# Redesigning a minibinder for a bacterial nucleotidyltransferase

The target is a nucleotidyltransferase from Betaproteobacteria.

Target sequence: MSTLPDLRTLLTSLQANGVEYILIGGQSLALHGFPRATEDIDLVVPFDEENGKKIIKSLAFLNSAKDLQSDWFTAEANADEIQNIRVVDDLVVDILFAANGQTYLSLLPHIKTISFNGMSIRTLDIDGLLKTKSDFREKDIVDRSVLLKIKAMSDNNS

Starting binder sequence: MKKKKNKKKYRNALLLRLKKLPNGKEKPIYILITGKKAKKRAERLEKKLENGEIIPLLFFESDDPEEAEKIVKEIVKKYQ

In silico complex, binder last:
Amino acid sequence: MSTLPDLRTLLTSLQANGVEYILIGGQSLALHGFPRATEDIDLVVPFDEENGKKIIKSLAFLNSAKDLQSDWFTAEANADEIQNIRVVDDLVVDILFAANGQTYLSLLPHIKTISFNGMSIRTLDIDGLLKTKSDFREKDIVDRSVLLKIKAMSDNNS
Amino acid sequence: MKKKKNKKKYRNALLLRLKKLPNGKEKPIYILITGKKAKKRAERLEKKLENGEIIPLLFFESDDPEEAEKIVKEIVKKYQ
Repeated sequence: MSTLPDLRTLLTSLQANGVEYILIGGQSLALHGFPRATEDIDLVVPFDEENGKKIIKSLAFLNSAKDLQSDWFTAEANADEIQNIRVVDDLVVDILFAANGQTYLSLLPHIKTISFNGMSIRTLDIDGLLKTKSDFREKDIVDRSVLLKIKAMSDNNS
Repeated sequence: MKKKKNKKKYRNALLLRLKKLPNGKEKPIYILITGKKAKKRAERLEKKLENGEIIPLLFFESDDPEEAEKIVKEIVKKYQ
């Protein structure tokens, strides 16, 4: 195999396995029309071991996926503290149980499905993305500025 | 006005492997788990690995996940 996996590889696998996920971060900004350089693929996922098994299966094209354990995806595993998982291989995948205090459940009202290259991608509306960004971290402040400009443009066009 | 920073000490776990490339060189690949219980999760994996598999399992402290990533980049350089 001479072709490295990319975002399409991952998203196709997630869809094929019926994974519950929400794509956030820079890849989501790009889907909203505001691309920036990023290698990270940020996925917010629920506290659910069966969904965790689907995620591990969906990541099986990465050698490091062999070390992922499905019991890391339970509510019990994250009860005392949220323990996000970063996978660095041919792709960089952040498995996030929370982003800026927002969980999969708290973000449900903001889910937006965007069609891209024949795929249906679960992501967030602008308000949802804003909730995942802090108002004090430097990189989040920059992303918030972009999102607020997008929101202002959208509100004026409605 | 910024909120008062509430620092918590993270006890991170790094599960590191070396992937062989076609040119004979090795590339580090890894899973990073941030948080206070990362050591506990990693210890369960160590028990599974006692059947002859070897994964370098490293524990280290940080103030936050961003610092943890910087430390991991330094650790990974030692394998290149």

All structures and outcomes here are computed predictions, untested by experiment.

1. Is the binder predicted to be worse after Lys27→Met/Ile29→Gln? Yes, far worse. Both positions sit on its second strand, where Lys27 forms a salt bridge with the target's Asp90 and Ile29 rests against the target's Asn63, Ser64 and Asp89. The variant has no reliable bound structure. Losing the charge, the nonpolar packing or both could be responsible, and the starting sequence remains the working design.

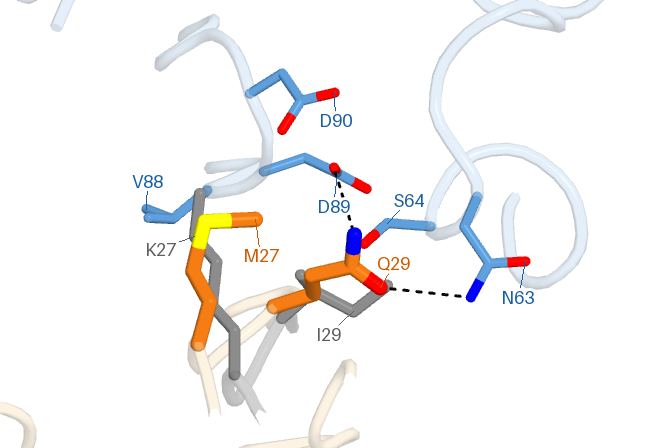
Lys27→Met/Ile29→Gln, with old side chains in gray, new ones in orange, and target residues Asn63, Ser64, Val88, Asp89 and Asp90 in blue. Here and below, any dashes link polar atoms that lie close in one sampled model; the text follows the consensus of the predictions, so the two can differ.

2. With Arg17→Lys/Ile33→Leu/Lys37→Ile, would the binder be expected to hold the target more firmly? No, about as firmly as before. On the first strand, Lys17 keeps arginine's salt bridge to target Asp67 and adds a hydrogen bond to target Asn63. On the second, Leu33 extends the packing from target Trp72 to Ile85. Loop residue 37, however, gives up its salt bridge to target Asp80. None of the swaps is kept.

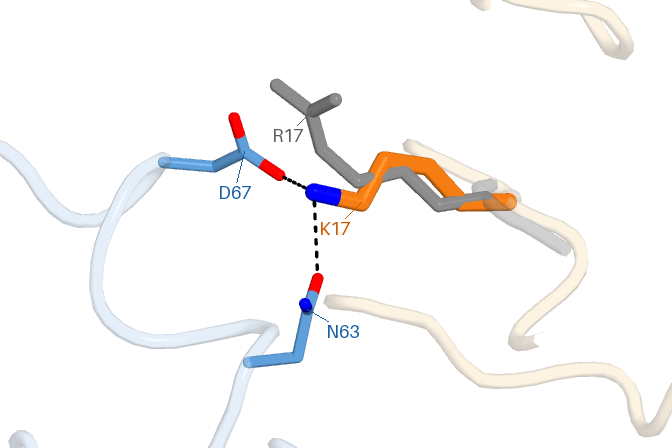
Arg17→Lys beside target residues Asn63 and Asp67.

3. How does Lys19→Gly/Ile55→Phe affect recognition of the target? Predicted recognition suffers. Lys19, on the binder's first strand, pairs with the target's Asp89 and Asp90, whereas glycine only grazes target Asn63. Third-strand residue 55 hardly reaches target Asp67 in either form. The lost charge pairing seems the likelier cause, and both swaps are dropped.

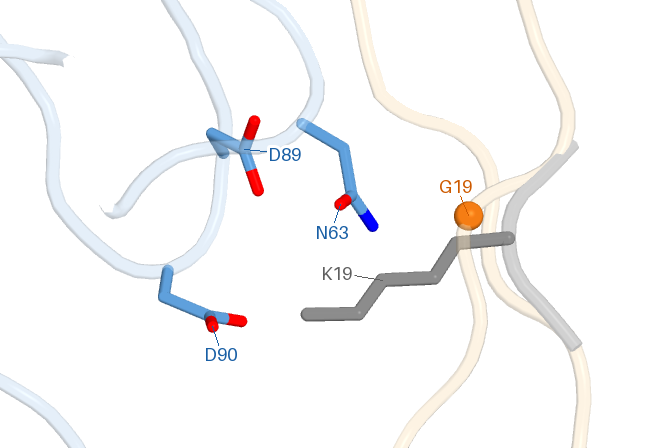
Lys19→Gly with target residues Asn63, Asp89 and Asp90.

4. Is the Lys19→Asn/Leu45→Tyr variant predicted to be a stronger binder than the working design, or a weaker one? A weaker one. Binder Asn19 trades lysine's salt bridges for a hydrogen bond to target Asn63. In the first helix, Tyr45 leans on target Gln69, which leucine only brushed. Neither gain appears to replace a positive charge beside the target's acidic loop, so the working design stands.

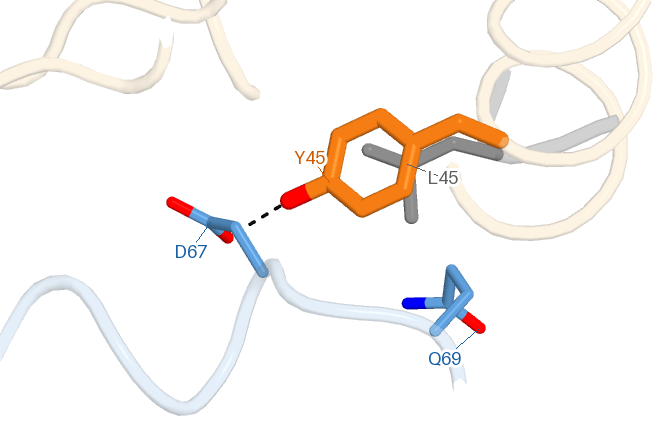
Leu45→Tyr near target residues Asp67 and Gln69.

5. Does Ile29→Phe/Leu45→Lys make for a worse binder? Yes, predicted binding is worse. Binder Phe29 touches the same target residues as isoleucine, while Lys45 finds no lasting partner. The binder's Lys19 also loses its salt bridges to target Asp89 and Asp90, perhaps because the bulkier ring disturbs that corner. The pair is discarded.

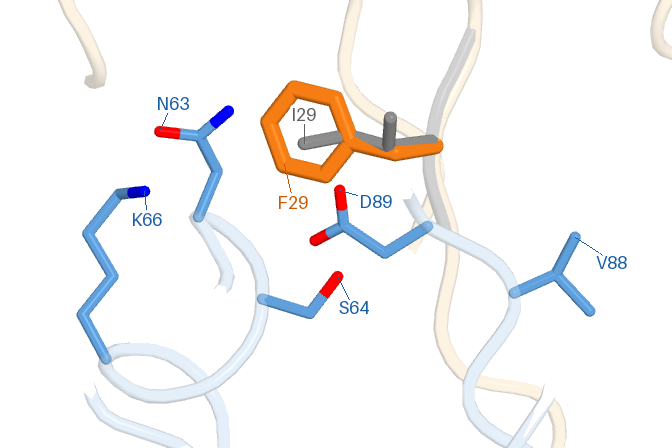
Ile29→Phe among target residues Asn63, Ser64, Lys66, Val88 and Asp89.

6. Would Ile29→Val/Ile33→Lys/Lys48→Leu give a firmer hold? No, the modelled hold is less firm. The binder's smaller Val29 keeps target Asp89 but loses Asn63 and Ser64. Lys33 still lies against target Trp72 and adds a hydrogen bond to Gln83, though a charge in this packing site may be costly. In the first helix, Leu48 cannot make lysine's hydrogen bond to target Gln69. Nothing carries forward.

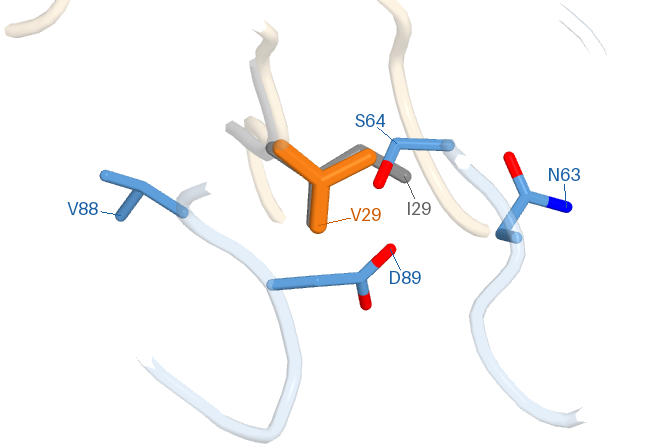
Ile29→Val with target residues Asn63, Ser64, Val88 and Asp89.

7. What does Ile29→Val/Lys37→Met/Arg41→Ile do to recognition? It looks essentially the same in the prediction. Binder Val29 again packs only against target Asp89, and Met37 exchanges the salt bridge to target Asp80 for contact with Gln83. First-helix Ile41 keeps target Trp72 but loses arginine's contacts with Gln83 and the Ala77 backbone. Valine thus seems tolerable at 29, at least in this company, but the working design is unchanged.

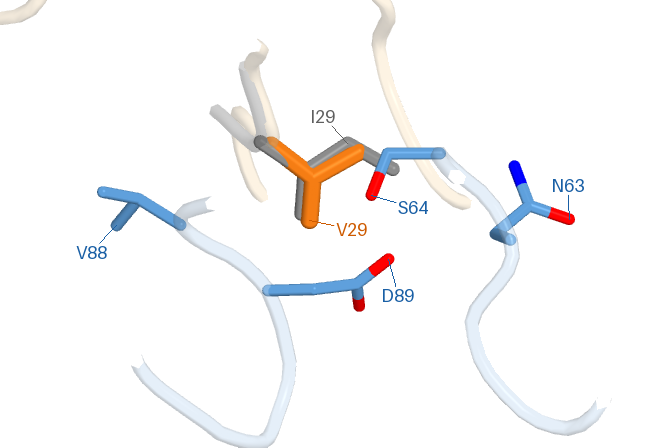
Ile29→Val facing target residues Asn63, Ser64, Val88 and Asp89.

8. Which describes the Ile33→Leu/Lys37→Ile variant, stronger or weaker? It is predicted to be stronger, and becomes the working design. Binder Leu33 now reaches target Gln83 and Ile85 as well as Trp72, and binder Ile31 also gains Trp72. This broader packing plausibly outweighs the lost salt bridge to target Asp80. Step 2 differs only by Arg17→Lys, which suggests that lysine there cancels the benefit.

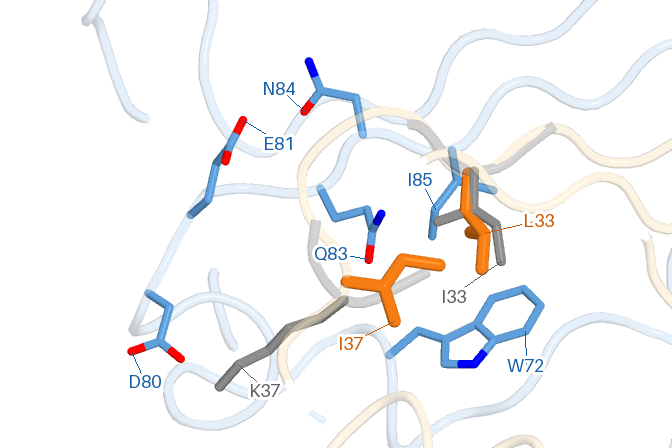
Ile33→Leu/Lys37→Ile with target residues including Trp72, Asp80, Gln83 and Ile85.

9. Is binding worse after Ala38→Phe/Arg41→Ile/Leu58→Tyr? No, it is predicted to be better, and all three swaps are kept. In a binder loop, Phe38 settles against target Glu76 and Ala77, where alanine had no stable contact, and its backbone hydrogen-bonds to target Gln83. Ile41 gives up arginine's hydrogen bonds but packs against target Asp71 and Trp72. Third-strand Tyr58, like leucine, has no steady target partner. Covering the target's helical surface probably helps, though no single swap can take the credit.

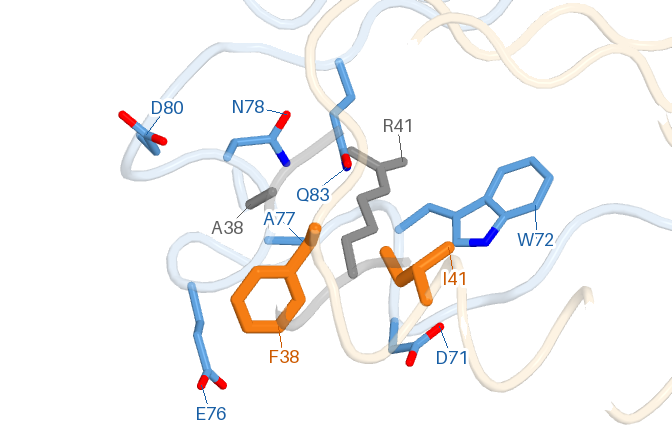
Ala38→Phe/Arg41→Ile with target residues including Asp71, Trp72, Glu76, Ala77 and Gln83.

10. With Arg11→Lys/Arg17→Lys/Asp64→Asn, would the binder grip more firmly? No, less firmly, by prediction. On the first strand, Lys11 loses arginine's salt bridge to target Glu81. Lys17 keeps target Asp67 but shifts its packing from Lys66 to Asn63. Binder loop residue 64 makes no lasting contact either way. Arginine's longer reach and broader charged tip may matter on this strand, and the swaps are set aside.

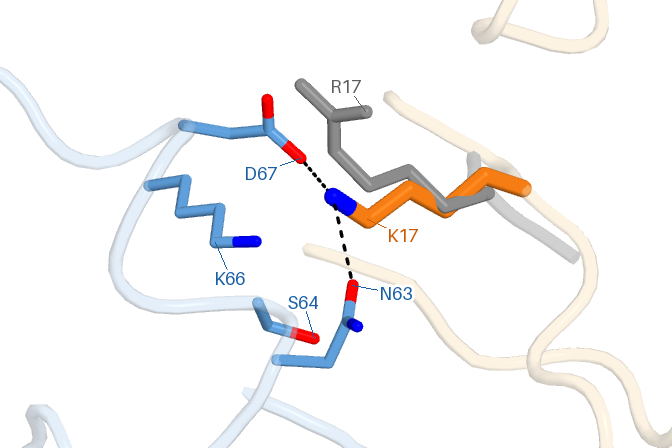
Arg17→Lys near target residues Asn63, Ser64, Lys66 and Asp67.

11. How does recognition respond to Ile29→Lys/Leu32→Ala? It is predicted to suffer badly. In the working design, Ile29 packs against target Asn63, Ser64 and Asp89, while Leu32 pairs backbone to backbone with target Arg86. The variant cannot be placed on the target with confidence. Alanine can still make backbone bonds, so lost packing or a less stable strand is a likelier explanation. Neither swap stays.

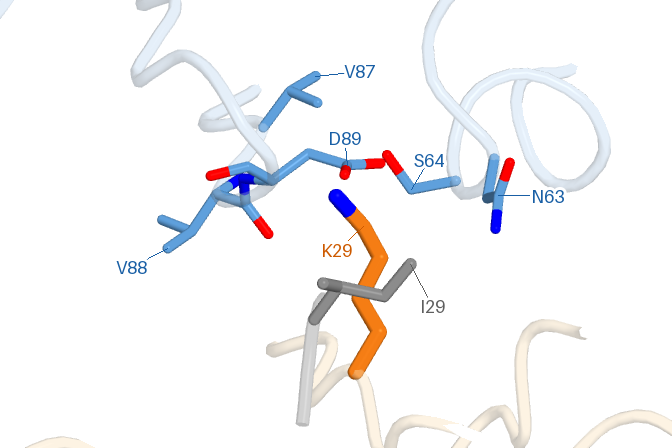
Ile29→Lys, laid onto the earlier design's pose, with target residues including Asn63, Ser64 and Asp89.

12. Is the Tyr30→Val/Ile41→Phe variant stronger or weaker than the working design? Much weaker, as modelled, and it is dropped. Second-strand Val30 retains the backbone bond and packing with target Val88, and Phe41 adds target Ala77 to its neighbours. Elsewhere, binder Arg11, Ile31 and Leu33 lose target Glu81, Val87 and Gln83, respectively. These shifts hint at an altered fit but do not readily explain so large a decline.

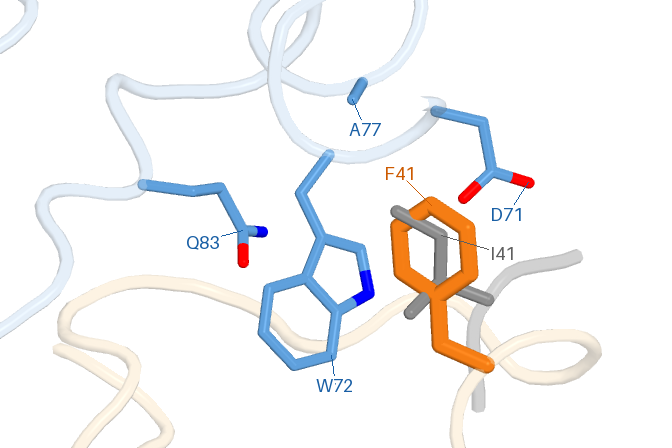
Ile41→Phe beside target residues Asp71, Trp72, Ala77 and Gln83.

13. Does Pro56→Gly/Asp64→Asn leave the binder worse off? No, predicted binding is better, and both swaps join the working design. Neither position has a steady target contact before or after, so the effect is presumably indirect; removing proline might let the third strand relax. Binder Lys36 and Arg44 gain hydrogen bonds to target Gln83 and Gln69, respectively, and Lys48 gains a salt bridge to target Asp67, although some other contacts disappear.

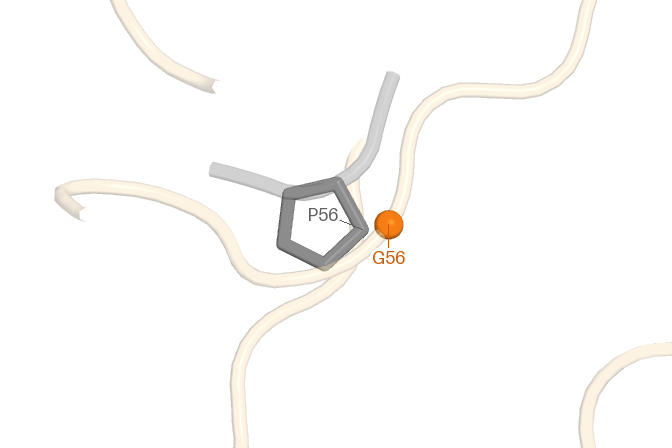
Pro56→Gly, with no target residue close enough to be drawn.

14. Would the binder hold on more firmly with Leu33→Tyr/Ile41→Ser/Pro65→Glu? No, the expected hold is about the same. Binder Tyr33 keeps leucine's packing and adds target Ile85 and a hydrogen bond to Gln83. Ser41 leaves target Trp72 for Gln69 and a hydrogen bond to Asp71, while second-helix Glu65 just skims target Asn84. Binder Lys36 loses its salt bridge to target Asp80. Gains and losses seem to balance, and the swaps are not adopted.

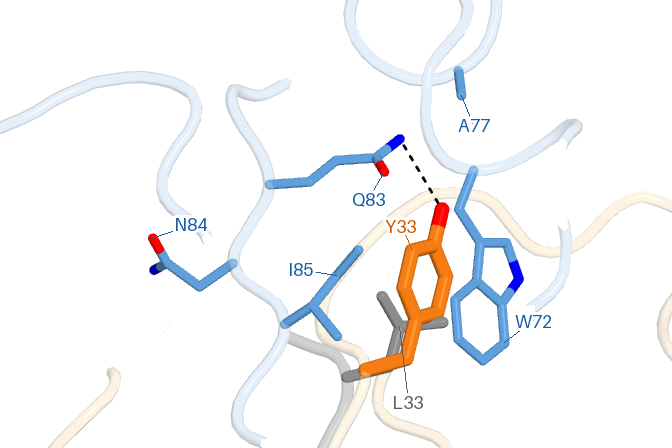
Leu33→Tyr with target residues Trp72, Ala77, Gln83, Asn84 and Ile85.

15. What is the effect of Ile31→Asp/Gly35→Asn on recognition? Predicted recognition falls sharply. Second-strand Ile31 normally nestles among target Ser64, Asp67, Leu68 and Trp72, while binder Gly35 lightly touches the target's Glu81–Gln83 loop. No dependable complex emerges for the variant. Burying a negative charge beside target Asp67 is probably costly, though replacing the flexible glycine may contribute. Both swaps are left behind.

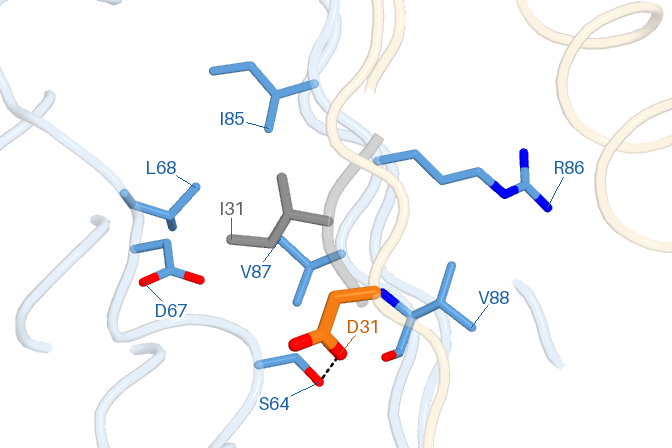
Ile31→Asp among target residues including Ser64, Asp67, Leu68 and Val87.

16. Does Gly35→Ile/Ile41→Tyr/Pro65→Tyr give a stronger binder or a weaker one? A weaker one is predicted. Each new side chain finds partners: Ile35 meets target Gln83, Tyr41 adds target Asp71 to Trp72, and Tyr65 reaches target Asn84 and Arg86. Yet binder Lys36 loses its backbone hydrogen bonds to target Glu81 and Gln83, possibly because its loop needs glycine next door. The working design stays as it is.

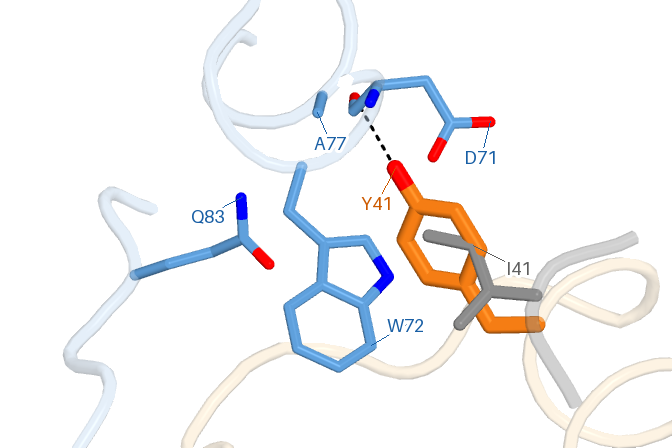
Ile41→Tyr beside target residues Asp71, Trp72, Ala77 and Gln83.

17. Is the binder worse after Thr34→Phe/Ile54→Asn? Yes, computed binding is worse. At the end of the second strand, Phe34 preserves threonine's backbone pairing with target Asn84. In a binder loop, Asn54 turns a glancing contact with target Asp67 into a hydrogen bond. The contacts do not explain the decline, and the swaps are not kept.

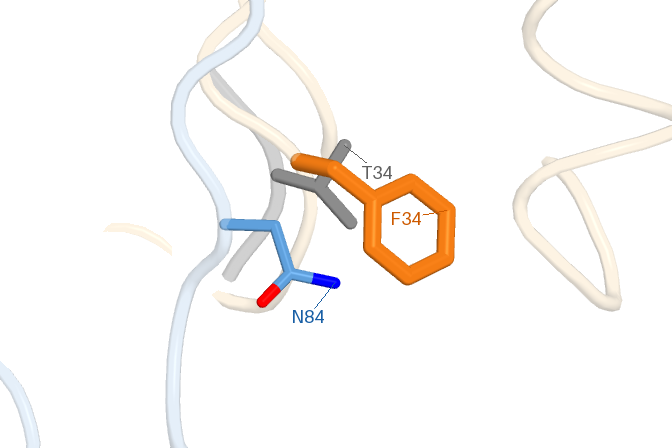
Thr34→Phe next to target residue Asn84.

18. With Lys8→Leu/Arg17→Tyr/Arg44→Phe, would the hold be firmer? No, it is predicted to be far less firm. The swaps remove salt bridges to target Glu81, Asp67 and Asp71, respectively. Binder Leu8, in a loop, has no stable partner; Tyr17 hydrogen-bonds to target Asp67, and first-helix Phe44 packs against that same residue. Neutral side chains appear to be poor substitutes on this acidic surface, and none is retained.

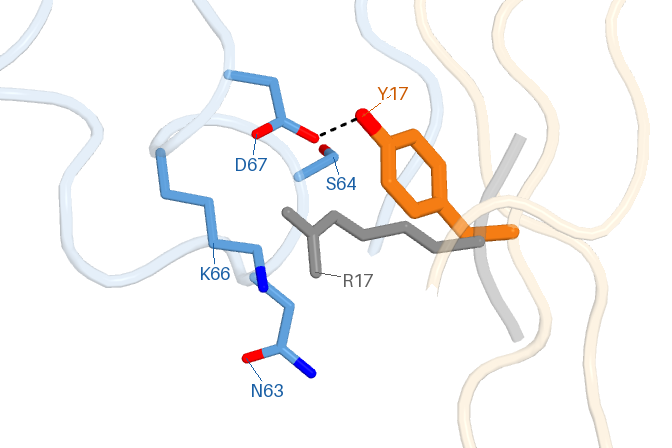
Arg17→Tyr near target residues Asn63, Ser64, Lys66 and Asp67.

The best design overall is the one from step 13, predicted to bind far better than the start. It carries Ile33→Leu/Lys37→Ile from step 8, Ala38→Phe/Arg41→Ile/Leu58→Tyr from step 9, and Pro56→Gly/Asp64→Asn.

Final binder sequence: MKKKKNKKKYRNALLLRLKKLPNGKEKPIYILLTGKIFKKIAERLEKKLENGEIIGLYFFESDNPEEAEKIVKEIVKKYQ

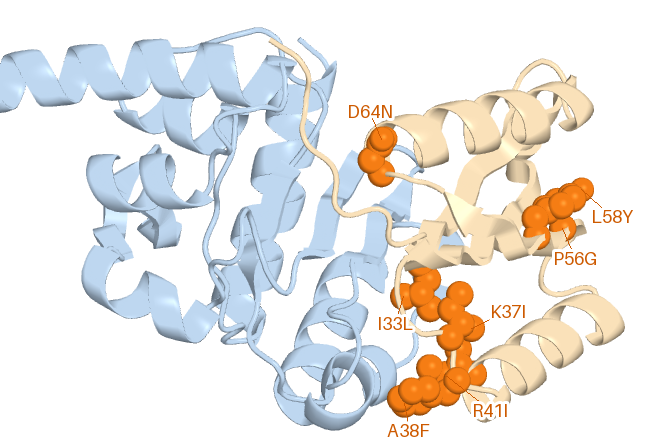
The final complex, with the target in pale blue, the binder in pale orange, and side chains that differ from the start as orange spheres.

The predictions favor a binder whose second strand pairs with the target, using the backbones of Tyr30, Leu32 and Thr34 against target Val88, Arg86 and Asn84. The alternating binder positions suit medium-sized nonpolar side chains: isoleucine at 29 and 31, and leucine at 33. Binder Ile31, Leu33 and Ile41 gather around target Trp72, while Phe38 covers target Ala77.

Around that core, the predictions favor positive charges facing the target's acids: binder Lys8 and Arg11 at Glu81, Arg17 and Lys48 at Asp67, Lys19 at Asp90, Lys36 at Asp80, and Arg44 at Asp71. Arginine looks preferable to lysine at 17, and binder Glu69 complements the target's Arg86.

They disfavor variants that strip charge from binder positions 8, 17, 19 or 44, put polar or charged residues at 29 or 31, place aromatic rings at 29 or 41, or replace Gly35. Because those swaps come in combinations, each warning is an inference. Extra contacts alone do not ensure better predicted binding, particularly when existing salt bridges or backbone bonds are lost along the way.